Student: The target is an FeS cluster biogenesis domain-containing protein from Lentisphaerota.

Target sequence: MQITEQAKLHLLTLVNRISPKPIGLRFDGSVGTCRASVPILKPVSQPPPGYLPLSIGEIMFFIPKNYEEVFKTATLDYETGLFARGLNLTWPHREGGCPNCNQH

Starting nanobody sequence: EVQLVESGGGLVQPGGSLRLSCAASGRTSAIQSMAWFRQAPGQEREFVAGIRLLDGSTLYADSVRGRFTNSRDNSKNTLYLQMNSLRAEDTAVYYCAADIALTSVILTRTENYDYWGQGTLVTVSS

Predicted complex (target, then binder):
Amino acid sequence: MQITEQAKLHLLTLVNRISPKPIGLRFDGSVGTCRASVPILKPVSQPPPGYLPLSIGEIMFFIPKNYEEVFKTATLDYETGLFARGLNLTWPHREGGCPNCNQH
Amino acid sequence: EVQLVESGGGLVQPGGSLRLSCAASGRTSAIQSMAWFRQAPGQEREFVAGIRLLDGSTLYADSVRGRFTNSRDNSKNTLYLQMNSLRAEDTAVYYCAADIALTSVILTRTENYDYWGQGTLVTVSS
């Protein structure tokens, strides 16, 4: 997974408000379409059992095993447009795309 | 690691008022949003009111809009639900819920919330 600078700064701002500081963010799924989705990211104080650690952009992520391949090509971005604002996961191509695309 | 305790339930006459409290403890700095849900006998939990803690924005179910008000005391980590003009159909167990997801998704879905209180009973009866 890649992370843009804008997404990294946004996440660090949110994480730095939490005391005590979490060790990372657990991925609990997403809401959206095959091309773009809003990730559900939850702070954790201990490594969650059965999750894979993934360090990107000074942030530790914990992802479910069934998302390992999906995350390889994903980009975590921060949208600033008038109609969509916030964190999103996007895929530059359809191979190994989002879980929703594969579940028709 | 977040605990929620509701209080303030009781018996009240139609047209009366009641204020519910939800005290949060533990890792409260992780909370991103809080909500009230209610469950009448034989029904599923339904959304009543929610608040995003970052900006204080609120959302109300249509059935309670204009009668119920969410508010929060940051110094006490306490969420309040002021219930006015109570009706018999407001009779339910009221639950407080908290969400720690860094991305605000949907305030109205029970699946969005990680922590729940034990509930407090509100009975509206003449």

All structures and binding outcomes here are computed, not measured. What happens with S33A and L102F in the binder?

Tutor: That variant is far inferior by the score. In the starting design, our parent, L102 in CDR3 rests against target L14, L25 and P43 and shares a backbone hydrogen bond with L41. Binder S33, in CDR1, has no stable contact. The variant cannot be placed reliably, and neither mutation can be singled out.

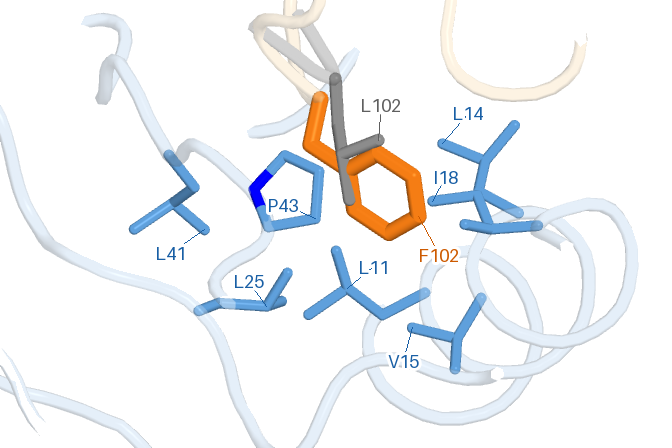
L102F is shown near target L14, L25 and P43, with the old side chain gray, the new one orange and target residues blue. Each close-up shows one of several predicted models, with close polar atoms joined by dashes; some don't hold up in repeat predictions, and the text doesn't count them.

Student: What about A30E with L102H?

Tutor: By the score, it is much inferior. Binder A30 only grazes target I18, and the variant's binding position is uncertain. A polar histidine may suit the leucine's greasy surroundings poorly, though the new charge at 30 could also matter.

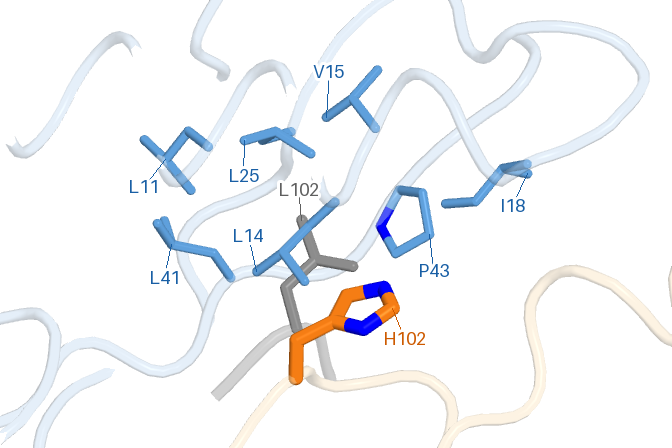
L102H is overlaid on the parent's pose near target L14, L25 and P43.

Student: And S33A alone?

Tutor: It is inferior by the score, and yields no dependable pose. Since S33 has no lasting contact with the target, the contacts don't explain this.

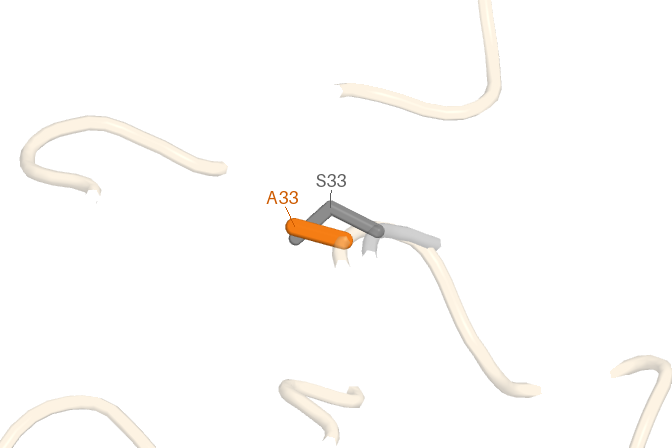
S33A is shown with no target residue close enough to draw.

Student: How do S29R and I100R fare together?

Tutor: The pair is inferior by the score. Binder S29 hydrogen-bonds to the backbone of target S19, while I100 lies against target K42 and P43. An arginine might repel K42, but the variant's placement is unclear and the two effects cannot be separated.

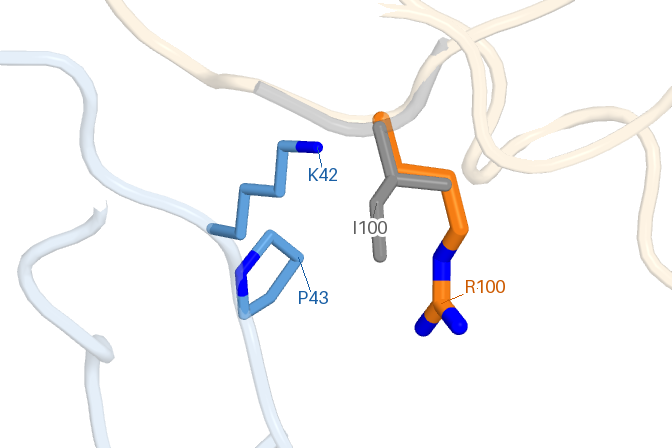
I100R is shown beside target K42 and P43.

Student: What do S29A and D114N do?

Tutor: They give a far inferior score. Alanine lacks the hydroxyl that bonds to target S19, and asparagine lacks the charge behind D114's salt bridge to target K42. Either loss could matter, and there is no trustworthy pose to inspect.

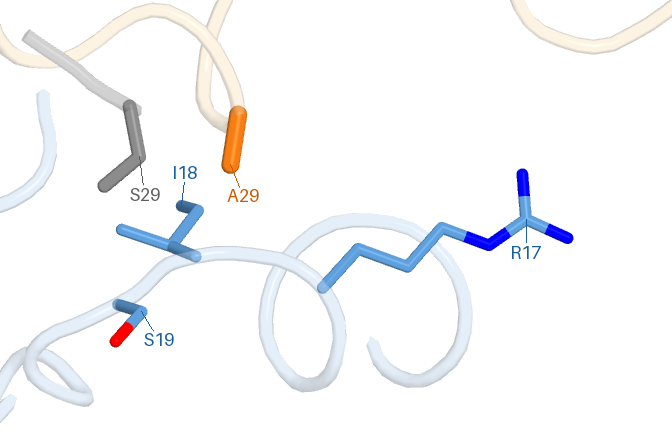
S29A is shown near target R17, I18 and S19.

Student: What about A30V with I100T?

Tutor: This variant is far superior by the score and becomes the parent. Binder V30 brushes target P43 as well as I18. T100 keeps the contact with target P43 but no longer leans on K42. A smaller, more polar side chain may be a better neighbour for that lysine, though the gain belongs to the pair.

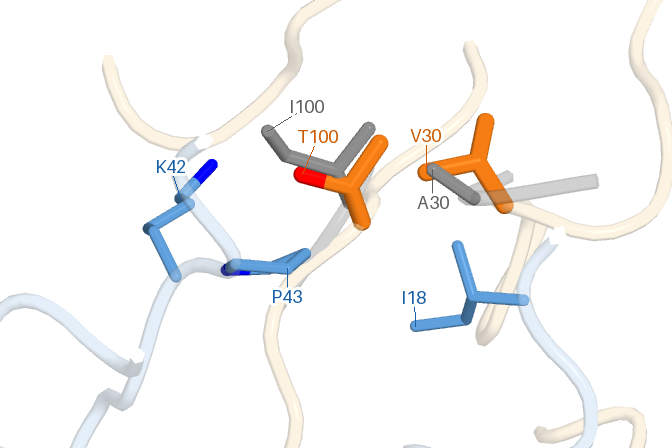
I100T and A30V are shown with target I18, K42 and P43.

Student: And S104V on that parent?

Tutor: The result is inferior by the score. Binder S104 touches target G86 and hydrogen-bonds to the L87 backbone. Valine has no hydroxyl and sits against target V38 and I40 instead. Binder V105 also loses target V38, and D114 comes near the like-charged target D28, suggesting an unfavorable shift of the loop.

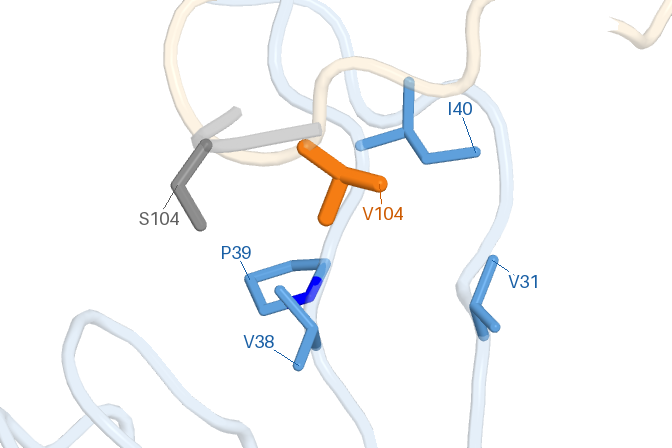
S104V is shown near target V38 and I40, with the parent overlaid on the new pose.

Student: How does L102G fare?

Tutor: It scores as greatly inferior. In this parent, L102 nestles among target L11, L14 and L25. Glycine removes that nonpolar side chain and may loosen the loop, which could explain why no convincing pose emerges.

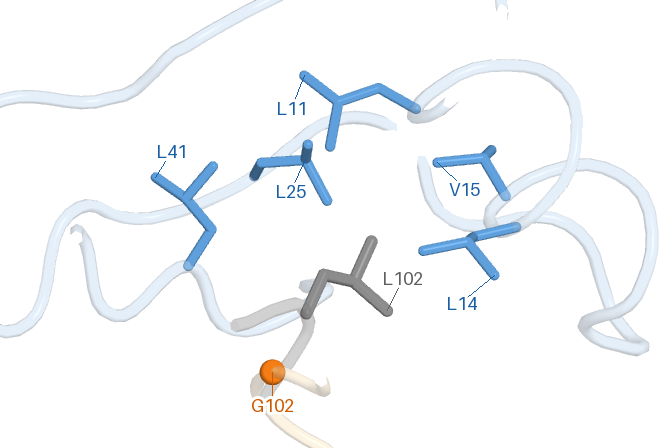
L102G is overlaid on the parent's pose near target L11, L14 and L25.

Student: And L102F alone?

Tutor: It is superior by the score and is carried forward. The ring keeps the leucine's contacts, adds target V15, I18 and P43, and preserves the backbone bond to L41. It probably fills this hydrophobic pocket more completely. Binder R27 also gains a bond to the target S19 backbone. The earlier variant containing L102F had S33A and lacked A30V and I100T, so context appears to matter.

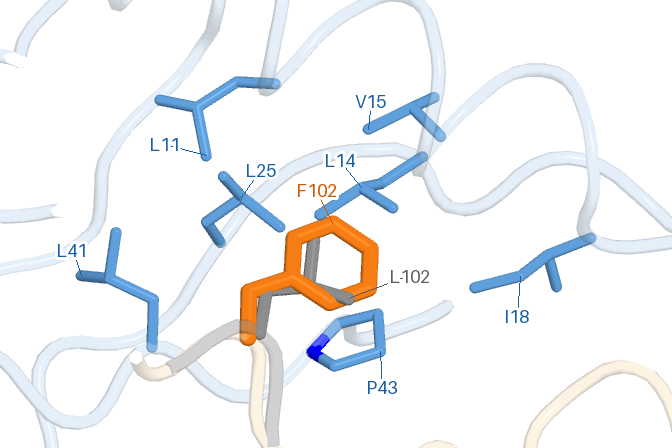
L102F is shown among target L11, L14, V15, I18, L25 and P43.

Student: What does V105N do?

Tutor: The score marks it as far inferior. Binder V105 lies against target V31 and V38, whereas asparagine finds no stable partner, probably because its amide suits that nonpolar patch poorly. Other losses include binder D99's salt bridge to target K42 and S104's bond to target L87.

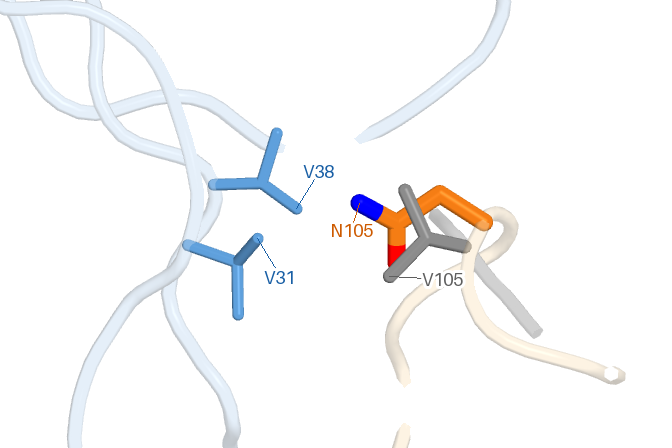
V105N is shown near target V31 and V38.

Student: What about T103Y?

Tutor: That variant is much inferior by the score. Binder T103 hydrogen-bonds to the target P39 backbone. Tyrosine instead bonds to target H10 and touches H10, L14 and L87, while binder S104 loses its hold on target G86 and L87. The new contacts apparently fail to repay the lost backbone bonds.

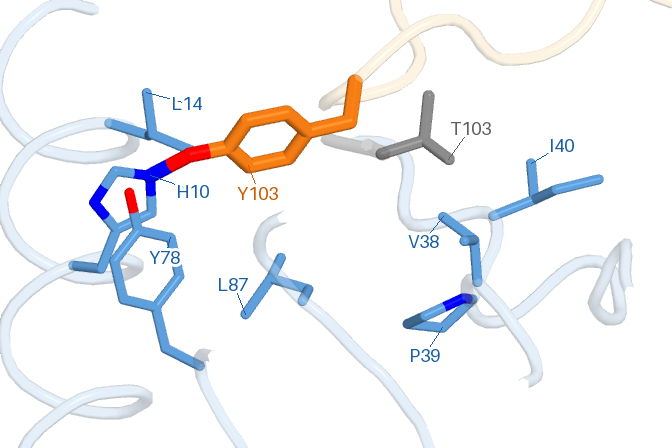
T103Y is shown with target H10, L14, P39 and L87.

Student: And A101L?

Tutor: By the score, it is far inferior. Binder A101 fits against target K42, but leucine contacts I40 instead. Binder D99 loses its salt bridge to K42, and R27 lets go of target P20. The extra bulk may nudge the binder out of position.

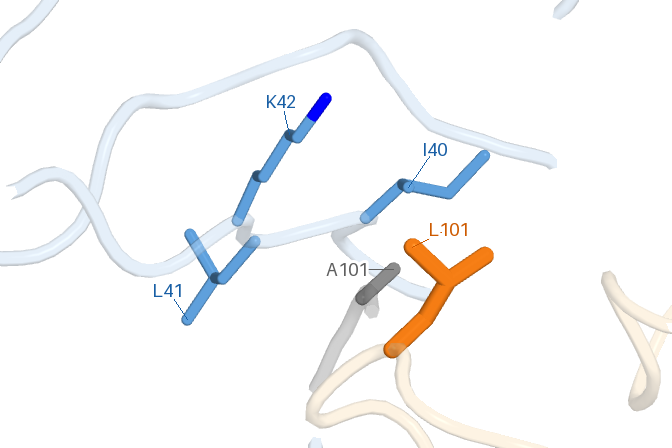
A101L is shown beside target I40, L41 and K42.

Student: How does F102Y fare?

Tutor: It comes out greatly inferior by the score. Tyrosine keeps most pocket contacts and adds a hydrogen bond to the target L14 backbone, but loses I18. Binder R27 also parts from target P20. Accommodating a hydroxyl in this nonpolar pocket may cost more than the bond returns.

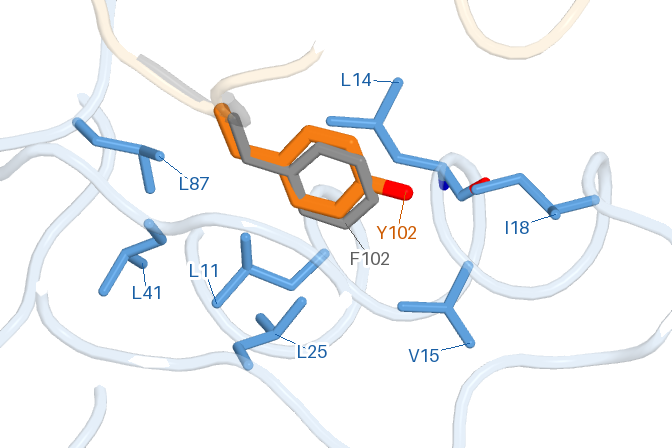
F102Y is shown among target L11, L14, V15, I18 and L25.

Student: What about S29Y with F102W?

Tutor: Together they are far inferior by the score, with no reliable pose. Tryptophan may be too large for the pocket, or tyrosine may fail to replace serine's bond to target S19. This variant cannot tell us which.

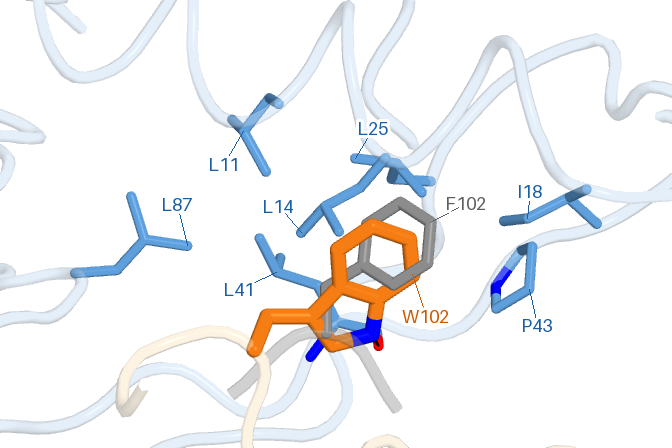
F102W is shown near target L11, L14, I18 and L25.

Student: And S104T?

Tutor: The score is much inferior to the parent's. Threonine retains the contact with target G86 and the bond to L87, and also rests against L87, so the contacts don't explain the drop. Like valine, it branches close to the backbone, which this position may tolerate poorly.

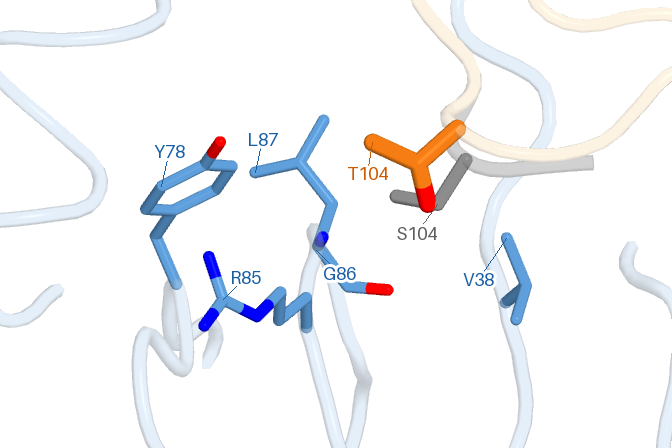
S104T is shown near target R85, G86 and L87.

Student: What does D114S do?

Tutor: It makes the design far inferior by the score. The salt bridge to target K42 becomes a hydrogen bond, and the backbone of binder N112 loses its own bond to that lysine. This suggests that the negative charge matters, beyond simple polarity.

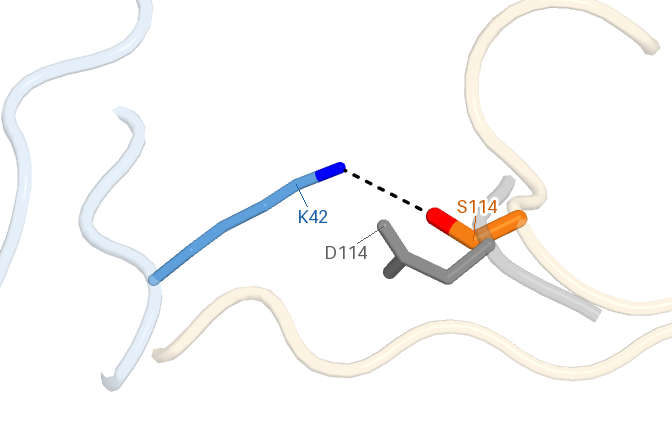
D114S is shown beside target K42.

Student: How about R27I?

Tutor: It is inferior by the score. Binder R27, in CDR1, bonds to the backbone at target S19 and P20 and lies against P20. Isoleucine merely grazes S19, presumably because it lacks arginine's reach and hydrogen-bond donors.

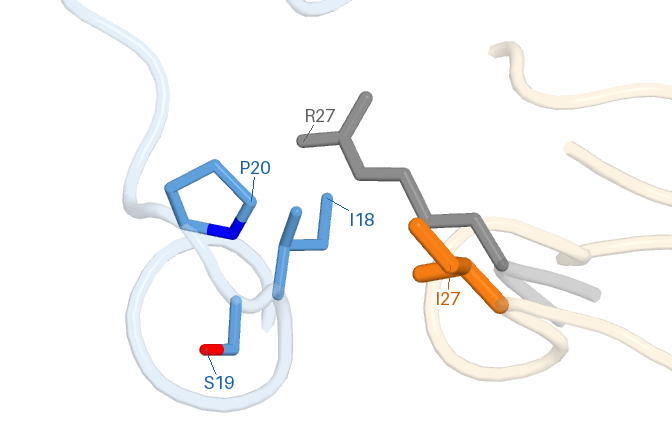
R27I is shown near target I18, S19 and P20.

Student: Which design is best overall?

Tutor: The one carrying A30V, I100T and L102F. It is far superior to the start by the score, and its interface is predicted with confidence.

Its sequence is: EVQLVESGGGLVQPGGSLRLSCAASGRTSVIQSMAWFRQAPGQEREFVAGIRLLDGSTLYADSVRGRFTNSRDNSKNTLYLQMNSLRAEDTAVYYCAADTAFTSVILTRTENYDYWGQGTLVTVSS

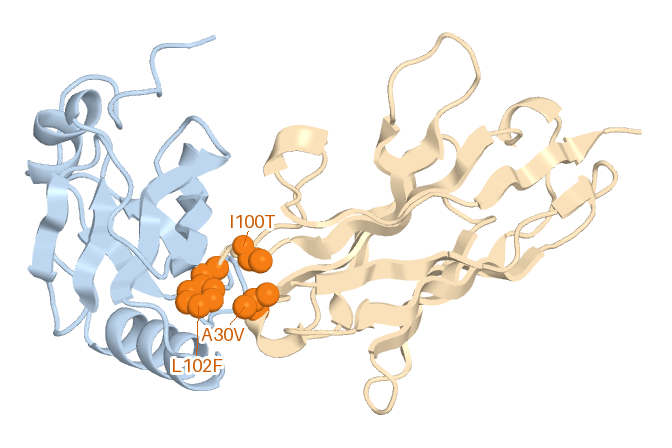
The final complex shows the target in pale blue and the binder in pale orange, with side chains that differ from the start as orange spheres.

Student: What does this target want from a binder?

Tutor: The predictions favor nonpolar CDR3 side chains that fit closely: phenylalanine at 102 in the target pocket around L11, L14 and L25, and valine at 105 against target V31 and V38. Between them, they favor T103 and S104, whose small hydroxyl side chains bond to the target backbone.

Around target K42, the preferred binder has acidic D99 and D114 and a small A101, with T100 and V30 favored as a pair. In CDR1, it keeps S33, along with R27 and S29 for hydrogen bonds to the target's S19–P20 loop.

For predicted binding, avoid glycine or tyrosine at 102, bulk at 101 or 103, valine or threonine at 104, a polar amide at 105, and loss of the arginine at 27 or the charge at 114.